# Nanobody variants against a bacterial PilZ domain-containing protein

Target, a bacterial PilZ domain-containing protein: MNKEHSTYDSSWDEDNEELFDKKYAEWENRNWESWLSQNLTFPFEAKCIEDEEGFGGRKSKKSFGIGHVVTVLSIFEEDDLCGIIIKVREGRKTGYGPLCDFEVASKDDSNYWPVREYVVWFANH

Starting nanobody, numbered sequentially along the chain: QLQLVESGGGLVQAGGSMRLSCAASRNTWDYLVGWHRQAPGKQRELVAKILGDLTFYADSVKGRFTISRDNTKNTVYLQMNSLKVEDTAVYYCAANQPPLGSYYWGQGTQVTVSS

A model of the two together, with the target as the first chain:
């Protein structure tokens, strides 16, 4: 392994299948609600990357469209149907959405990889 | 205490439509408000739920039922279309406000779908 000890190894999200398998095994044993509560710093900016119809055929008016940037204020709870629900704000409006619809707006944000790990795990389990 | 009152149930023929109302004693925007149903001899099951404008549906009702809200009336609705005999049940409105909120239940309203 040629990983430097002080940097996050994002290669699991590319072509490093061995690291992905190791990460996935960790994710299967992770209590996501508590882990994300301990590993995320609020607030942070995120972009909606998937609409609500991608979550078991939900039928609602969109509060947030694909490409909209929102401020993530907190984790609301883990739902048995759509996973981690977050409270968000866009402008002066607050609302709720599933975390797996979002990508942290900047890779430089310390929240980027914790959220990305969750989203990839949620999509594959 | 949050109080919930259901209305709108009754008898309807298969293929028909019906709207249930859940009137709350105060604003429920930050409550997880849901419709549950219980048919005779069966377990109570979740039908749909709403939090803010975020909605969730059981697989058995997707495409036929729509949950919605009118915040000026503190009311959550369940629009039921293409009703089937197997939708016959007592329908209950419930609300909770995680993480520590109490669960509040309405009295229930009977929906009977005849063939």

Every structure and outcome below was computed rather than measured.

## 1. L54D

L54D was likely a setback relative to the starting design, which served as the first reference. In the binder's CDR2, L54 had rested against target I85, Y96 and G97, but with aspartate the binder could not be placed reliably. Burying a charge on this largely nonpolar patch was probably costly.

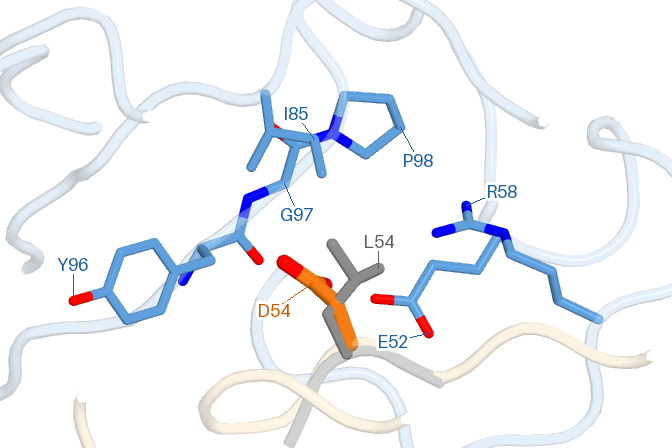
L54D laid onto the reference pose, with the old side chain gray, the new one orange and target residues, including I85, Y96 and G97, blue. In every panel, a dashed line is a polar contact in that particular model; the text follows the consensus of the predictions, so the two can differ.

## 2. D30E

Honestly, the D30E mutant looked like a step backward in the prediction. In CDR1, D30 had formed a salt bridge with target K87 and a hydrogen bond to target Y96. The mutant yielded no dependable pose despite keeping the charge, suggesting that side-chain length mattered.

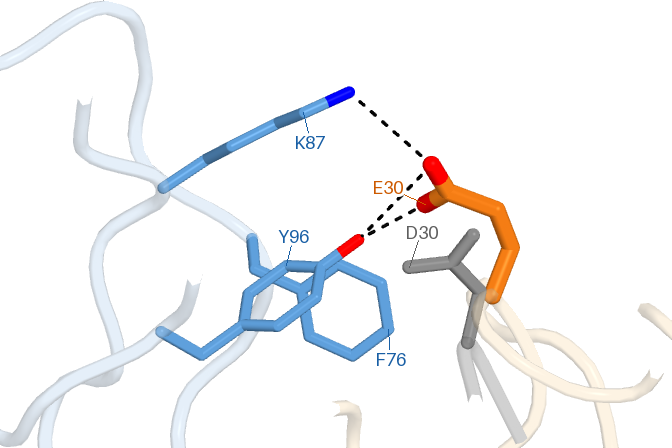
D30E beside target F76, K87 and Y96.

## 3. Q97N

The Q97N variant was predicted to bind far more strongly than the reference. In CDR3, Q97 had made no consistent target contact, and N97 only grazed target F76. However, binder L32 and P99 both gained packing against that ring, so the shorter amide may have helped indirectly, by letting the loops settle around it. This mutant became the reference.

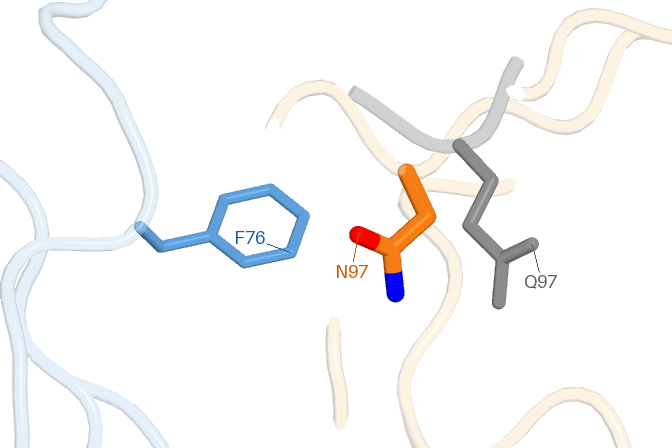
Q97N beside target F76.

## 4. K49N

K49N was likely a major setback. The salt bridge from K49 in CDR2 to target D79 gave way to a hydrogen bond, and binder D30 lost its bridge to target K87. Binder L46 gained contact with target L81, and binder N96 a hydrogen bond to target E77, but these apparently could not replace two charge pairs.

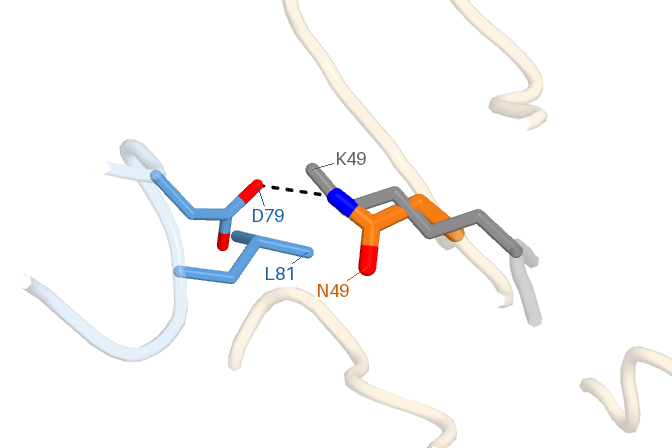
K49N with target D79 and L81.

## 5. D30E

On the reference carrying N97, D30E again looked like a step backward in the prediction. This time E30 kept both the salt bridge to target K87 and the hydrogen bond to target Y96, so the contacts did not explain the loss. The extra methylene may have made the same interactions harder to hold.

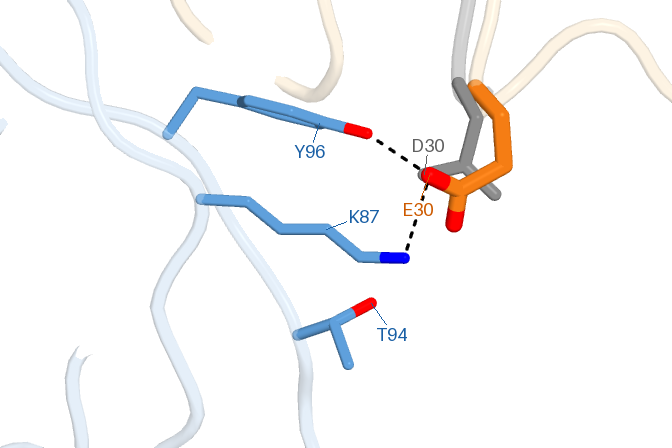
D30E near target K87, T94 and Y96.

## 6. L54V

The L54V variant was expected to bind far more weakly than the reference. Binder L54 had covered target I85, Y96, G97 and P98, whereas the mutant had no trustworthy placement. Hydrophobicity alone seemed insufficient: valine, shorter and branched next to the backbone, probably lacked the reach.

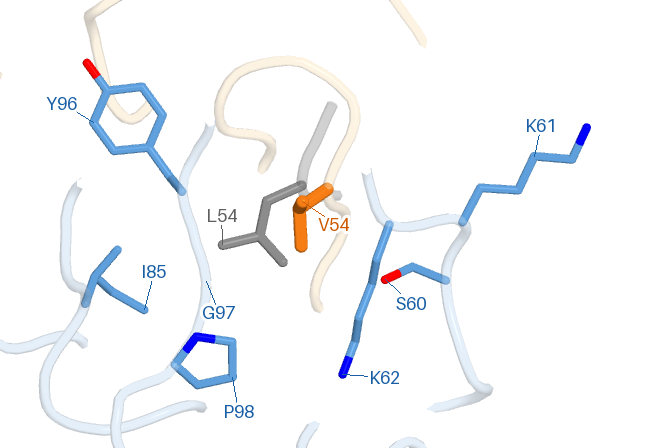
L54V with target residues including I85, Y96, G97 and P98.

## 7. L54M+N96S

L54M+N96S was likely an improvement. Like leucine, binder M54 lay against target I85, Y96, G97 and P98. In CDR3, N96 had brushed target F76 and E77, while S96 brushed only F76. A flexible methionine or a smaller serine could have eased the fit, but the contacts changed little and neither edit could be credited alone. Both entered the reference.

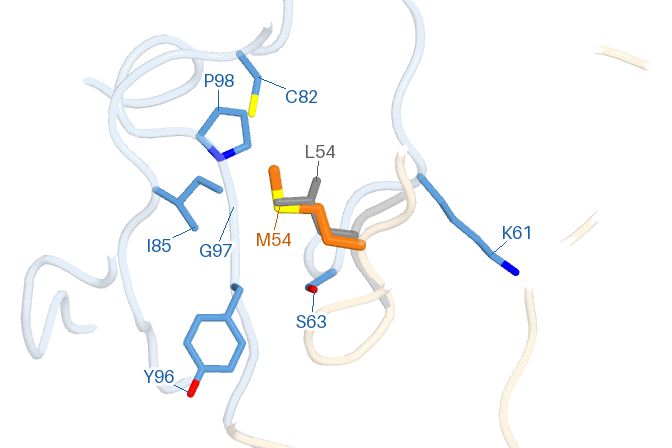
L54M amid target residues including I85, Y96, G97 and P98.

## 8. L32F

The L32F mutant honestly looked like a wash in the prediction. In CDR1, L32 had touched target F76, and phenylalanine also reached target E77 and I85. Binder D30 gained packing against target Y96, but binder M54 lost target P98, and binder F56 lost target D79 and I85. Gains and losses plausibly cancelled, and the reference kept L32.

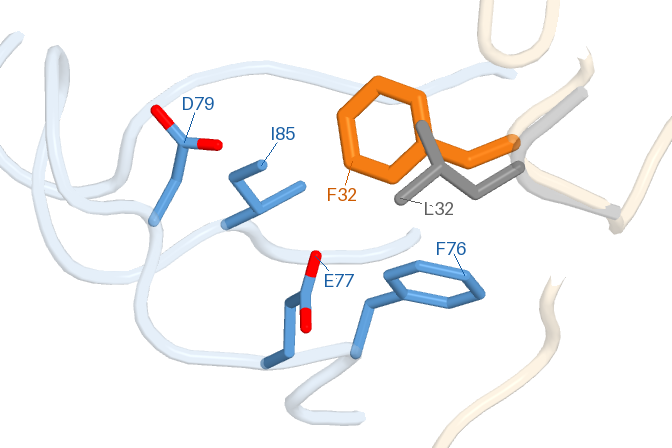
L32F with target F76, E77, D79 and I85.

## 9. D30M+F56Y

The D30M+F56Y variant was predicted to bind much more weakly than the reference. Methionine removed the charge that binder D30 had offered target K87. Tyrosine added a hydroxyl to binder F56, which had leaned on target D79, C82 and I85. No reliable complex emerged, and either edit could have been responsible.

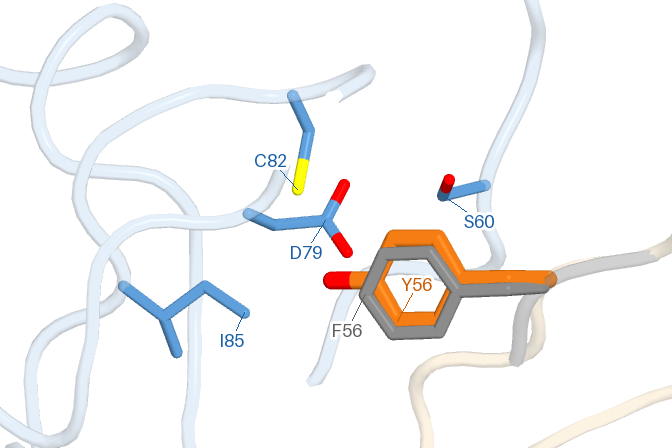
F56Y overlaid on the reference pose near target S60, D79, C82 and I85.

## 10. M54L+S96T

M54L+S96T was likely a large setback. Binder M54 had spanned target I85, Y96, G97 and P98, but leucine retained only I85. Binder T96, like serine, skimmed target F76. Elsewhere, binder P99 lost that ring, while binder D30 gained packing against target Y96. Leucine had covered the whole patch in an earlier reference, so the branched threonine may have shifted the fit, although the edits were not tested separately.

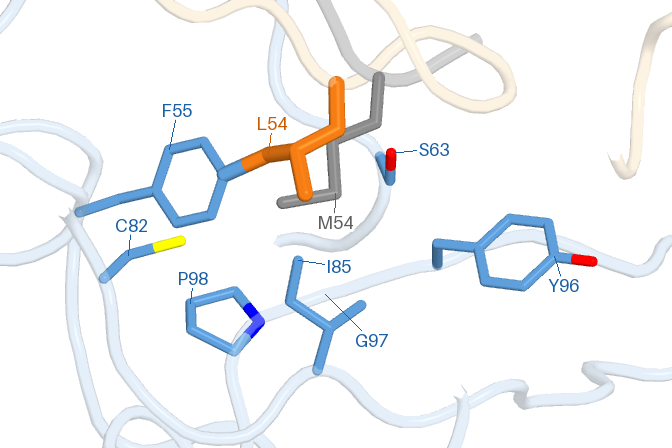
M54L beside target residues including I85, Y96, G97 and P98.

## 11. P99L

As modelled, the P99L mutant looked like a step backward. Leucine preserved this CDR3 position's contact with target F76, and binder N97 gained packing there, but binder L32 lost it. Proline's rigidity may have helped arrange the loops around the ring.

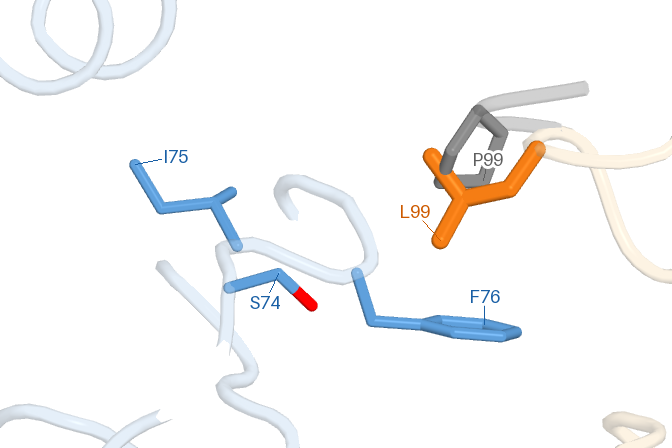
P99L near target S74, I75 and F76.

## 12. Y57Q

The Y57Q variant was expected to bind on par with the reference. Neither side chain at this CDR2 position held a steady target contact, which probably explained the tolerance. Neighbouring binder F56 traded target I85 for L81. The edit was not carried forward.

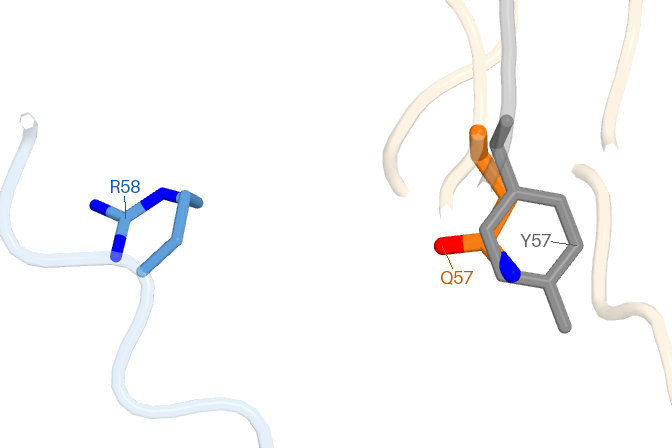
Y57Q with target R58.

## 13. K49P+N97I

K49P+N97I was likely a severe setback. Proline could not preserve binder K49's salt bridge to target D79 and may have distorted the backbone. Isoleucine put a branched hydrocarbon where binder N97 had lightly met target F76. The mutant's placement was uncertain, and the two effects could not be separated.

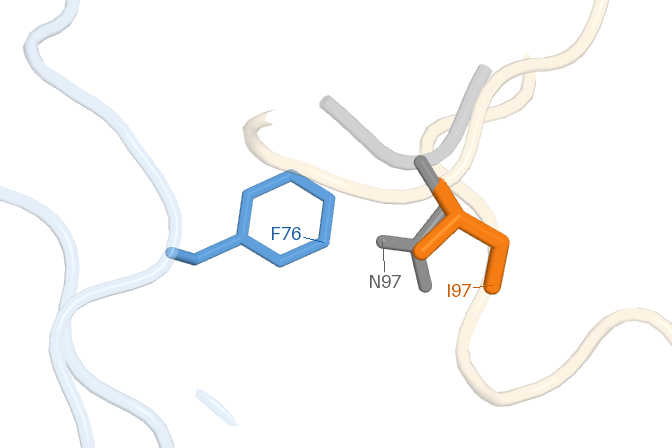
N97I overlaid on the reference pose beside target F76.

## 14. F56I

Honestly, the F56I mutant looked like an improvement in the prediction. In CDR2, F56 had contacted target D79, C82 and I85, whereas isoleucine nestled against target L81 and C82. Binder D30 gained packing against target Y96, although binder M54 lost target P98. A compact aliphatic side chain perhaps suited the target's L81–C82 loop better than a broad ring. This mutant became the reference.

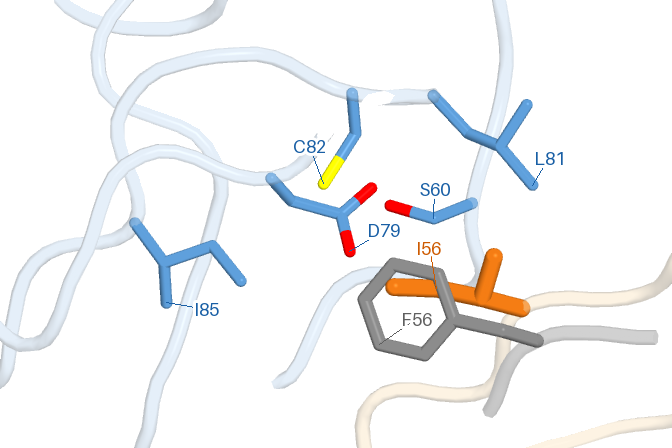
F56I with target S60, D79, L81, C82 and I85.

## 15. D30I

The D30I variant was predicted to bind far more weakly than the reference. Isoleucine's side chain could supply neither binder D30's salt bridge to target K87 nor its hydrogen bond to target Y96, and no convincing pose was found. This single edit pointed to a need for the carboxylate.

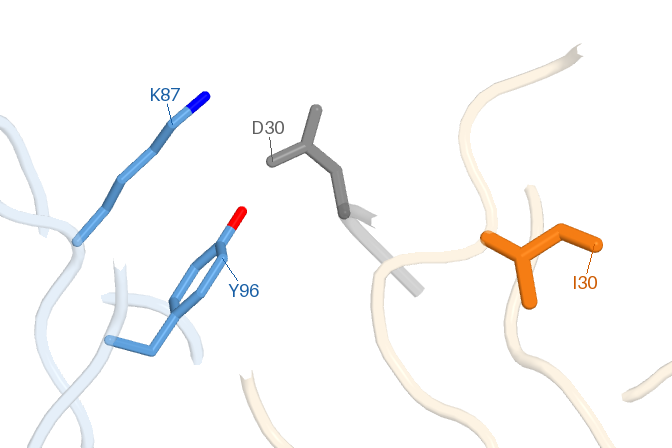
D30I overlaid on the reference pose near target K87 and Y96.

## 16. D53L

D53L was likely a setback. In CDR2, D53 had made only glancing contact with target K61 and S63, while leucine packed against K61. Closer contact may not have repaid the loss of a well-solvated negative charge near a lysine.

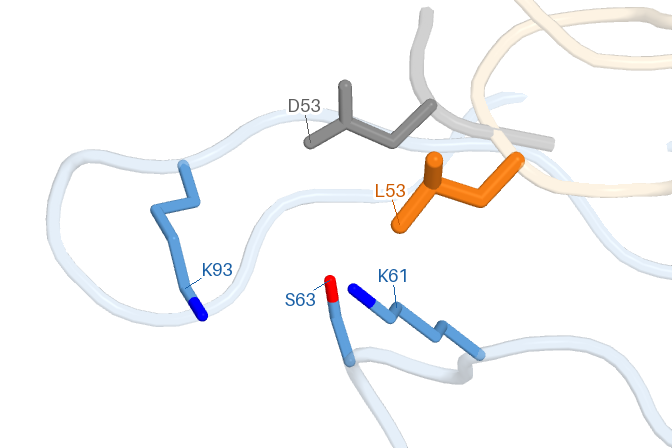
D53L beside target K61, S63 and K93.

## The overall best design

Mutant 14 ranked best, carrying L54M+F56I+N96S+Q97N relative to the start. Its interface was modelled with confidence, and its predicted binding was far stronger than the starting design's.

Final nanobody: QLQLVESGGGLVQAGGSMRLSCAASRNTWDYLVGWHRQAPGKQRELVAKILGDMTIYADSVKGRFTISRDNTKNTVYLQMNSLKVEDTAVYYCAASNPPLGSYYWGQGTQVTVSS

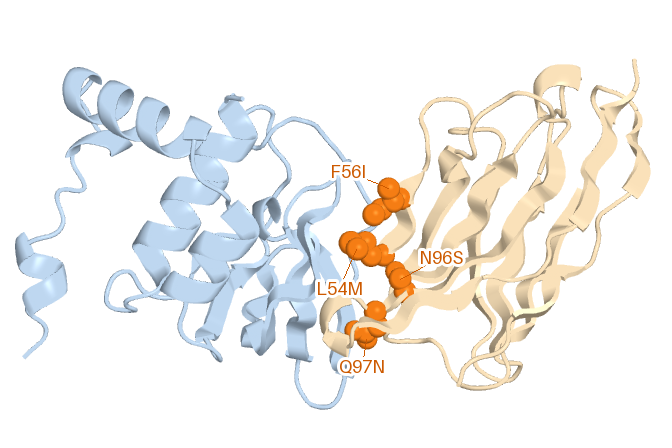
The final complex, with the target pale blue, the binder pale orange and side chains differing from the start as orange spheres.

## What this target wanted from a binder

The predictions favored two charge pairs alongside nonpolar packing. Binder position 30 did best as aspartate, engaging target K87 and Y96, and binder position 49 as lysine, facing target D79.

Binder L32, L51, P98 and P99 gathered around target F76, with L51 also reaching target I85 and Y96. The predictions favored a long hydrophobic side chain at binder position 54, over target I85, Y96 and G97, and the best combination was methionine there with serine at binder position 96. They also preferred isoleucine at binder position 56, against target L81 and C82, and asparagine over glutamine at binder position 97, apparently for its effect on nearby packing.

On the binder, the predictions argued against lengthening D30 or making it nonpolar, removing the charge of K49 or D53, placing a short or acidic side chain at position 54, and exchanging P99 for leucine.